Side-chain replacements in a minibinder against an AAA+ ATPase domain-containing protein

The target was an AAA+ ATPase domain-containing protein from an Anaerolineae bacterium.

Target sequence: MNNKPALFVICGDFETGKTRFSQRLALTMHELGWDVAGIVSPAVFQDDVKIAIDALDLRSGERCRLAELIQAGSKLEGPATKRWQFSRETLNWCNFLLRSAVPCDLLMIDELGPLEFERETGMVCGIESIDEGDYLAAVIVIRPNLLAHARRRWPHFEDIELAQTGSDETSTTCWAQKLVPLKT

Starting binder: MTKEEQEGFDEYSELYKKARAAGRKVPLEELSLEALKFLLSMREKGYAKEYTLEDIRAEIKRKEQ

The predicted pose of the binder on its target:
Amino acid sequence: MNNKPALFVICGDFETGKTRFSQRLALTMHELGWDVAGIVSPAVFQDDVKIAIDALDLRSGERCRLAELIQAGSKLEGPATKRWQFSRETLNWCNFLLRSAVPCDLLMIDELGPLEFERETGMVCGIESIDEGDYLAAVIVIRPNLLAHARRRWPHFEDIELAQTGSDETSTTCWAQKLVPLKT
Amino acid sequence: MTKEEQEGFDEYSELYKKARAAGRKVPLEELSLEALKFLLSMREKGYAKEYTLEDIRAEIKRKEQ
Repeated sequence: MNNKPALFVICGDFETGKTRFSQRLALTMHELGWDVAGIVSPAVFQDDVKIAIDALDLRSGERCRLAELIQAGSKLEGPATKRWQFSRETLNWCNFLLRSAVPCDLLMIDELGPLEFERETGMVCGIESIDEGDYLAAVIVIRPNLLAHARRRWPHFEDIELAQTGSDETSTTCWAQKLVPLKT
Repeated sequence: MTKEEQEGFDEYSELYKKARAAGRKVPLEELSLEALKFLLSMREKGYAKEYTLEDIRAEIKRKEQ
């Protein structure tokens, strides 16, 4: 009998394959019959420069603008990091979706960052839903410099190391094999 | 968010979870005025597309009478 949800923390290279991995894992697990919920944050490029970040709801497939590069000019109203101007309205919607995500089989959040860990704002309902543990597994993606924050917040969940992007399909297959036994 | 906006957010999210578990959307008549106003603000920004602006506004007007 498994009474404890699994939490996996993935640190990845921000400039390669991370969003593709998250979307592929979500799709794979959904096709295996899992209730997959959460938010992933696809990048938007113009001339090979990342100019924006969208939020993609895994349950509905709806996609909306989450953040814009400050240097490219932004009229979004909301919190900002050094590089990114976030939309308060999109964050409010993301937080609704994240609070409503649990219970689920797989909770995926790609990516949590400085707004959440260092400023206690942004997608804070994602952190609350991770804390509640009403899932079989959660997979969250963060940058390596935030791993210490995650370990302090969730010392009782099973933390899982860096994922190196080599072949996205190979990494997804390994992760699906890791997750499937949790649903009996 | 104001206190009223937070109350609407909290109510709608709880009702949404129940409705989803039952395979349905939240009936507008079950929402308080605060929840309807939260929903309206999100719909005006292009979210919550399972409802129309017309239906949300009509229910708000009905509850304010």

All structures and effects reported here were computed from predictions of the interface, and none was measured.

Step 1. The predicted effect of Ser13→Ile, in the binder's first helix, was strongly negative. Serine had rested against target Phe96 and Arg99, whereas the variant could not be placed reliably on the target. Isoleucine may have been too bulky for this spot. The starting binder remained the working design.

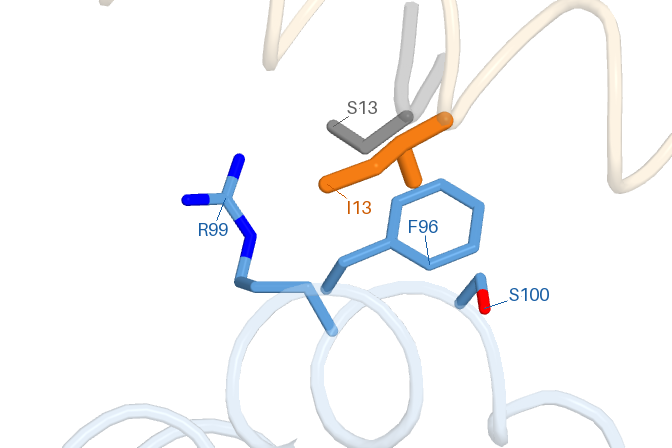
Ser13→Ile beside target Phe96, Arg99 and Ser100, with the old side chain gray, the new one orange and target residues blue. Only one of the repeated predictions is pictured each time, with dashes for its possible hydrogen bonds; a bond that most other predictions lack is treated as absent in the text.

Step 2. For the variant combining Ser13→Val and Tyr47→Phe, predicted affinity improved greatly. Valine kept serine's contacts with target Phe96 and Arg99, perhaps adding nonpolar surface without isoleucine's bulk. In a binder loop, Phe47 still lay against target Cys64 and Trp93 but lacked tyrosine's hydrogen bond to Thr90. Neither replacement could be credited alone, and both entered the working design.

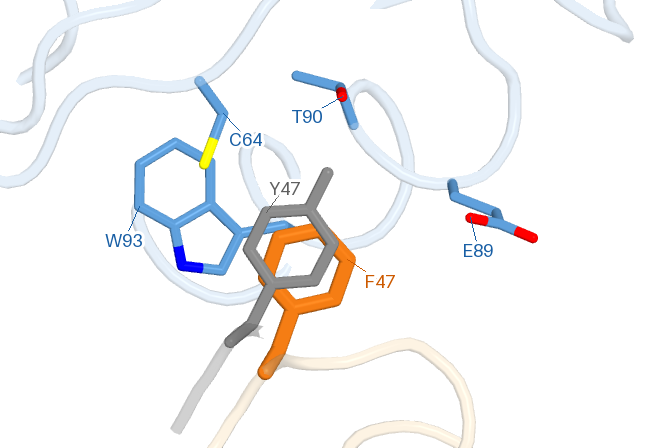
Tyr47→Phe with target Cys64, Glu89, Thr90 and Trp93.

Step 3. After Arg20→His and Phe38→Leu, modelled affinity was reduced. In the first helix, histidine replaced a like-charge pairing with target Arg59 by a hydrogen bond, but lost arginine's bond to the target's Ser100 backbone. In the second helix, Leu38 no longer reached target Phe96. Binder Glu50 also came near the similarly charged target Glu62. Any of these changes might have contributed, and the pair was discarded.

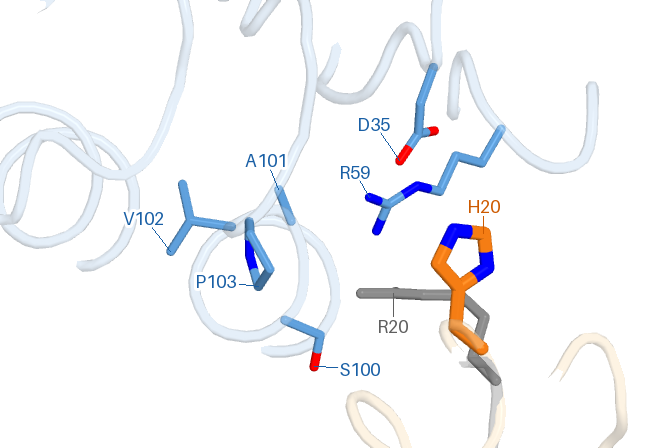
Arg20→His near target Arg59 and Ser100 to Pro103.

Step 4. Val13→Thr together with Tyr16→Arg was predicted to be highly unfavorable for binding. Both original first-helix residues had touched target Phe96, with Val13 also meeting Arg99 and Tyr16 meeting Ser100. The variant had no dependable bound arrangement, possibly because two more polar side chains now faced an aromatic ring. Neither was kept.

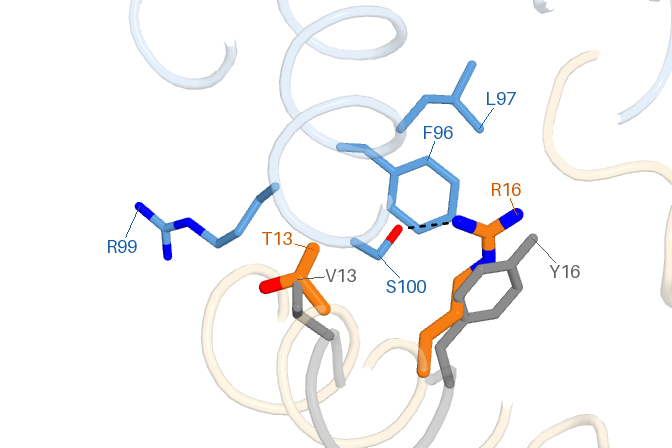
Val13→Thr and Tyr16→Arg with target Phe96, Leu97, Arg99 and Ser100.

Step 5. The binder bearing Lys45→Leu, in the second helix, was predicted to engage the target more tightly than the working design. Lysine's initial salt bridge to target Glu89 was already absent, and leucine preserved the remaining packing against that residue. A nonpolar side chain may have suited this role better. Elsewhere, binder Phe9 exchanged target Arg99 for Cys125, and binder Arg20 stopped packing against target Arg59. Leu45 was carried forward.

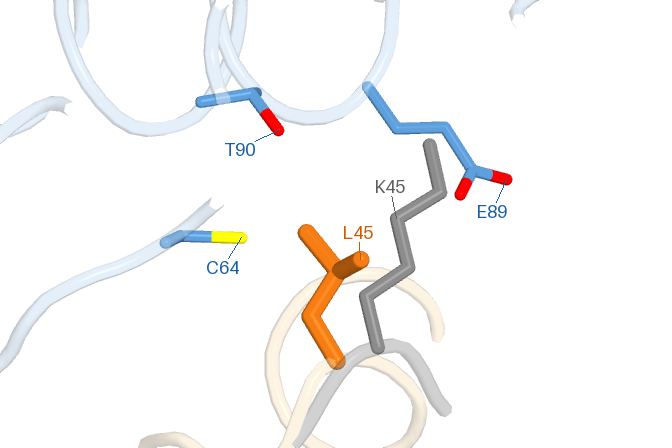
Lys45→Leu near target Cys64, Glu89 and Thr90, with the old binder laid onto the new pose.

Step 6. The net prediction for Phe47→His was improved binding. Histidine retained the loop's ring contacts with target Glu62, Cys64 and Trp93 and added a hydrogen bond to Glu62, while binder Leu45 gained contact with Trp93. A ring able to donate a hydrogen bond appeared well matched to this junction of acidic and nonpolar surface. His47 joined the working design.

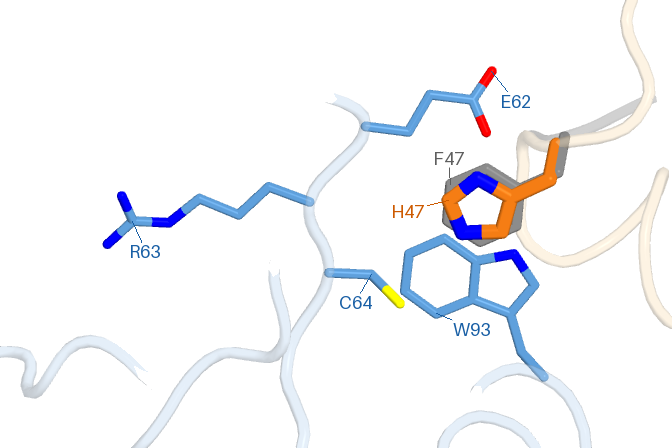
Phe47→His with target Glu62, Arg63, Cys64 and Trp93.

Step 7. The computed effect of Phe9→Trp, in the first helix, was negative. Tryptophan touched the same target residues as phenylalanine (Asn95, Phe96, Arg99 and Cys125), so its contacts did not explain the decline. The larger ring may have fitted less comfortably, and binder Leu45 lost contact with target Trp93. Phe9 was retained.

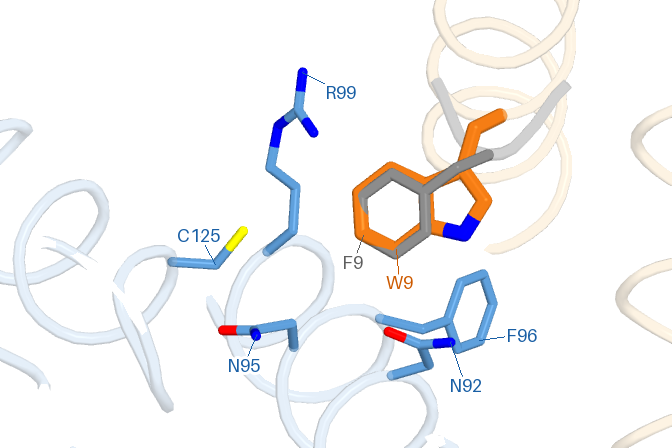
Phe9→Trp among target Asn92, Asn95, Phe96, Arg99 and Cys125.

Step 8. For the Met42→Ala variant, predicted affinity held roughly steady. Alanine still touched target Trp93 from the second helix, and binder Phe38 gained contact with that ring as Leu45 lost it. Methionine's length therefore seemed dispensable, as did the contact between Leu45 and Trp93. With no clear gain, the working design kept Met42.

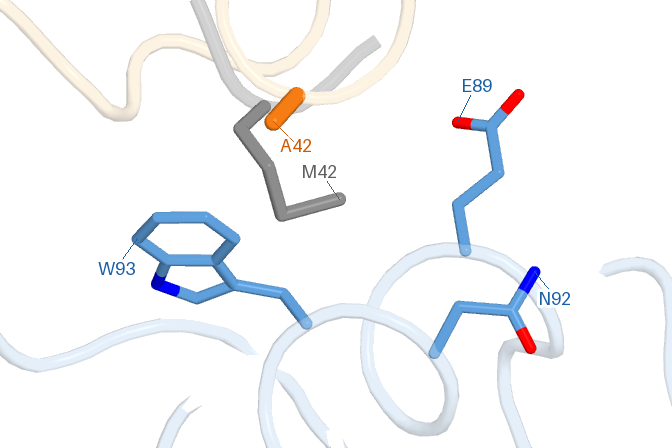
Met42→Ala beside target Glu89, Asn92 and Trp93.

Step 9. After Phe9→Gln, expected affinity was sharply reduced. Phenylalanine had nestled among target Asn95, Phe96, Arg99 and Cys125, but glutamine only grazed Arg99. Binder His47 also lost its packing against target Glu62, though it gained a hydrogen bond to Trp93. A flexible amide was apparently a poor substitute for the ring, and it was not adopted.

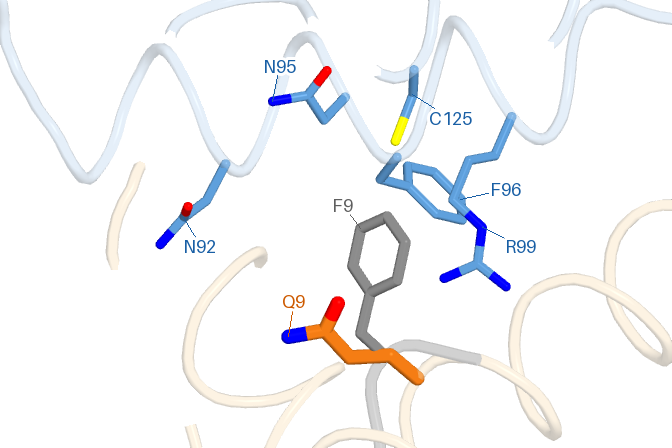
Phe9→Gln with target Asn92, Asn95, Phe96, Arg99 and Cys125.

Step 10. Lys17→Met, in the first helix, was modelled as very unfavorable for binding. Both side chains lay against target Ser100, but only lysine hydrogen-bonded to the backbone of target Val102. Since methionine has a similar shape but no amino group, this polar anchor was probably what mattered. Lys17 stayed.

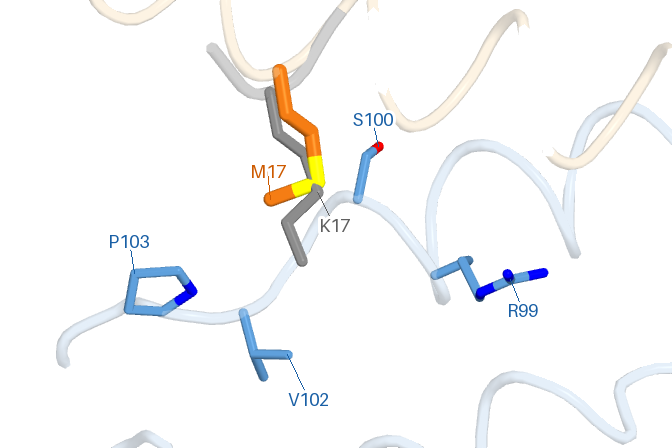
Lys17→Met near target Arg99, Ser100, Val102 and Pro103.

Step 11. The binder bearing Leu45→Tyr was predicted to engage the target about as tightly as the working design. Tyrosine kept the packing against target Glu89 and added a hydrogen bond to it, but gave up Cys64 and Trp93. Binder His47 gained a hydrogen bond to target Trp93, while Met42 lost touch with it. Polar gains may have offset packing losses, and Leu45 remained.

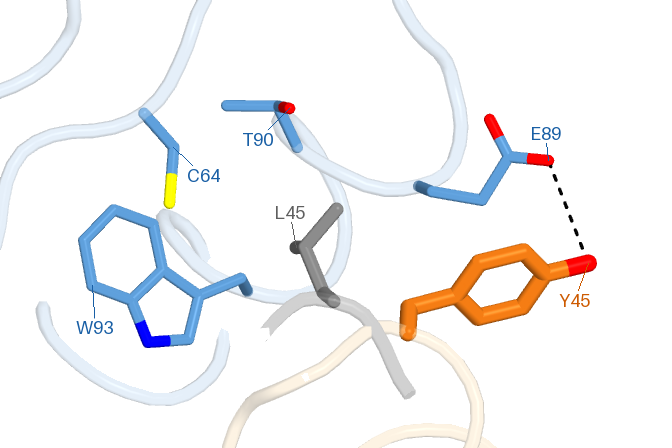
Leu45→Tyr with target Cys64, Glu89, Thr90 and Trp93.

Step 12. The net prediction for Phe9→Leu with Phe38→Ile was poorer binding. Leu9 still met target Phe96 but no longer Asn95, Arg99 or Cys125, and Ile38 lost Phe96 without finding another stable partner. The aliphatic side chains seemed to lack the reach of the rings, although their separate effects were unresolved. Both were discarded.

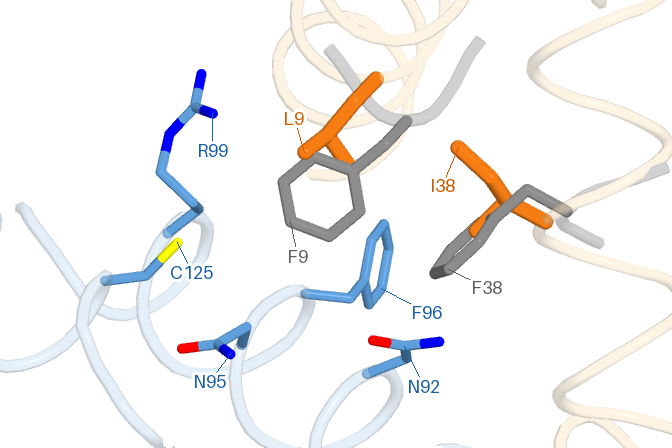
Phe9→Leu and Phe38→Ile with target Asn92, Asn95, Phe96, Arg99 and Cys125.

Step 13. The predicted effect of Val13→Thr with Met42→Asp was strongly negative. Valine had packed against target Phe96 and Arg99, and methionine against Trp93, but the variant yielded no trustworthy complex. A hydroxyl and a negative charge beside these aromatic rings could both have been costly. Threonine was again accompanied by another replacement, so its own role stayed uncertain. Neither was kept.

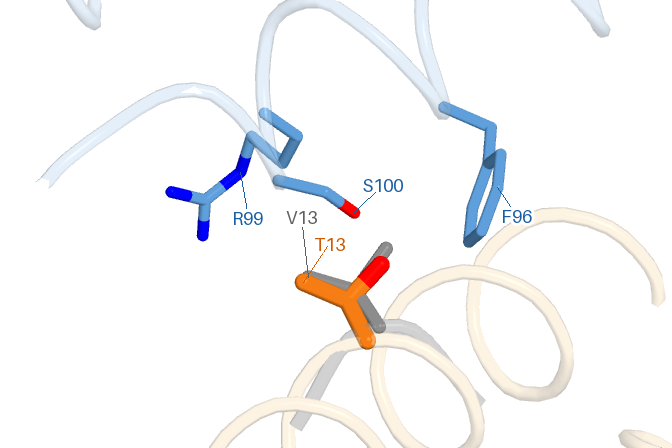
Val13→Thr near target Phe96, Arg99 and Ser100, with the variant laid onto the earlier design's pose.

Step 14. For the variant with Tyr16→Gln and Arg20→Trp, modelled affinity declined steeply. Gln16 kept contact with target Phe96 but lost Ser100. Trp20 merely brushed target Arg59 and lacked arginine's hydrogen bond to the Ser100 backbone. Losing both holds on Ser100 may have outweighed any relief of repulsion from Arg59. The working design was unchanged.

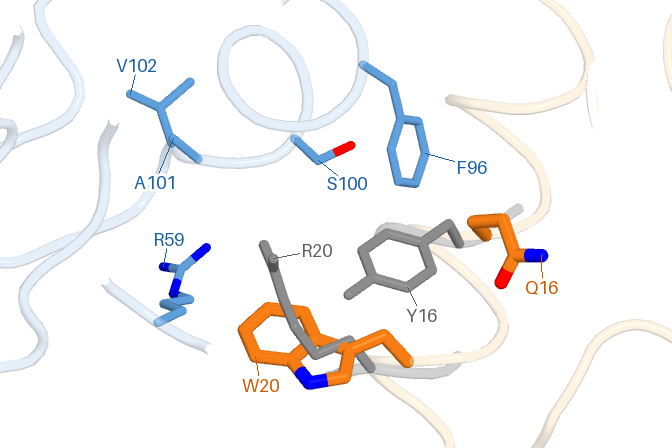
Tyr16→Gln and Arg20→Trp with target Arg59, Phe96, Ser100, Ala101 and Val102.

Step 15. After Phe9→Asn, predicted affinity was reduced. Asparagine lost target Asn95, Phe96 and Cys125 and scarcely reached Arg99, again suggesting that the site needed a ring to fill it. Its own contacts did not explain why it cost less than glutamine. Phe9 was retained.

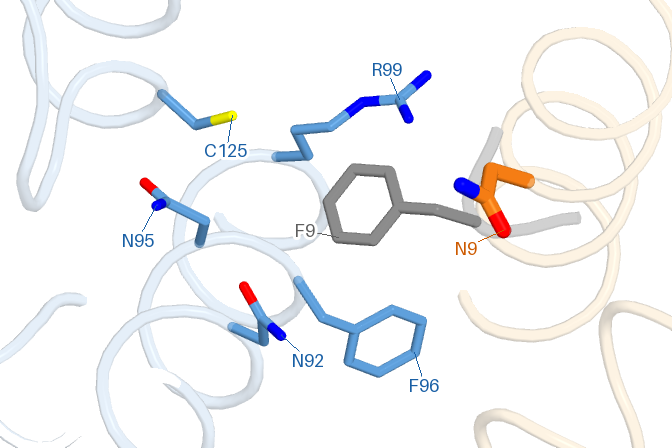
Phe9→Asn with target Asn92, Asn95, Phe96, Arg99 and Cys125.

The best design overall was that of step 6, carrying Ser13→Val, Lys45→Leu and Phe47→His (originally Tyr47). Its interface was modelled with confidence, and its predicted binding was far better than that of the starting binder.

Final binder: MTKEEQEGFDEYVELYKKARAAGRKVPLEELSLEALKFLLSMRELGHAKEYTLEDIRAEIKRKEQ

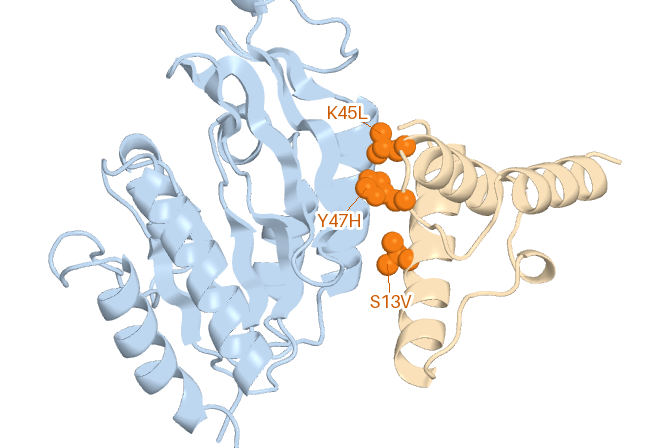
The whole final complex, with the target pale blue, the binder pale orange and side chains differing from the start as orange spheres.

Taken together, the predictions favored a binder that covered the target helix bearing Trp93 and Phe96. Binder Phe9, Tyr12, Val13, Tyr16 and Phe38 surrounded Phe96. Phenylalanine was preferred at position 9, and a compact side chain such as valine at 13. Tyr16 and Phe38 appeared worth keeping, though they were only replaced alongside other residues. Near the end of the target helix, the predictions favored long hydrogen-bond donors: binder Lys17 for the Val102 backbone and, less certainly, Arg20 for the Ser100 backbone. Around target Trp93 and Glu89, binder position 42 accepted methionine or alanine, and position 45 favored leucine or tyrosine over lysine. Position 47 favored histidine, which both packed and hydrogen-bonded to target Glu62. The choices to avoid were tryptophan or amides at 9, isoleucine at 13, loss of the donor at 17 and, more tentatively, added polarity or charge against the target's two aromatic rings.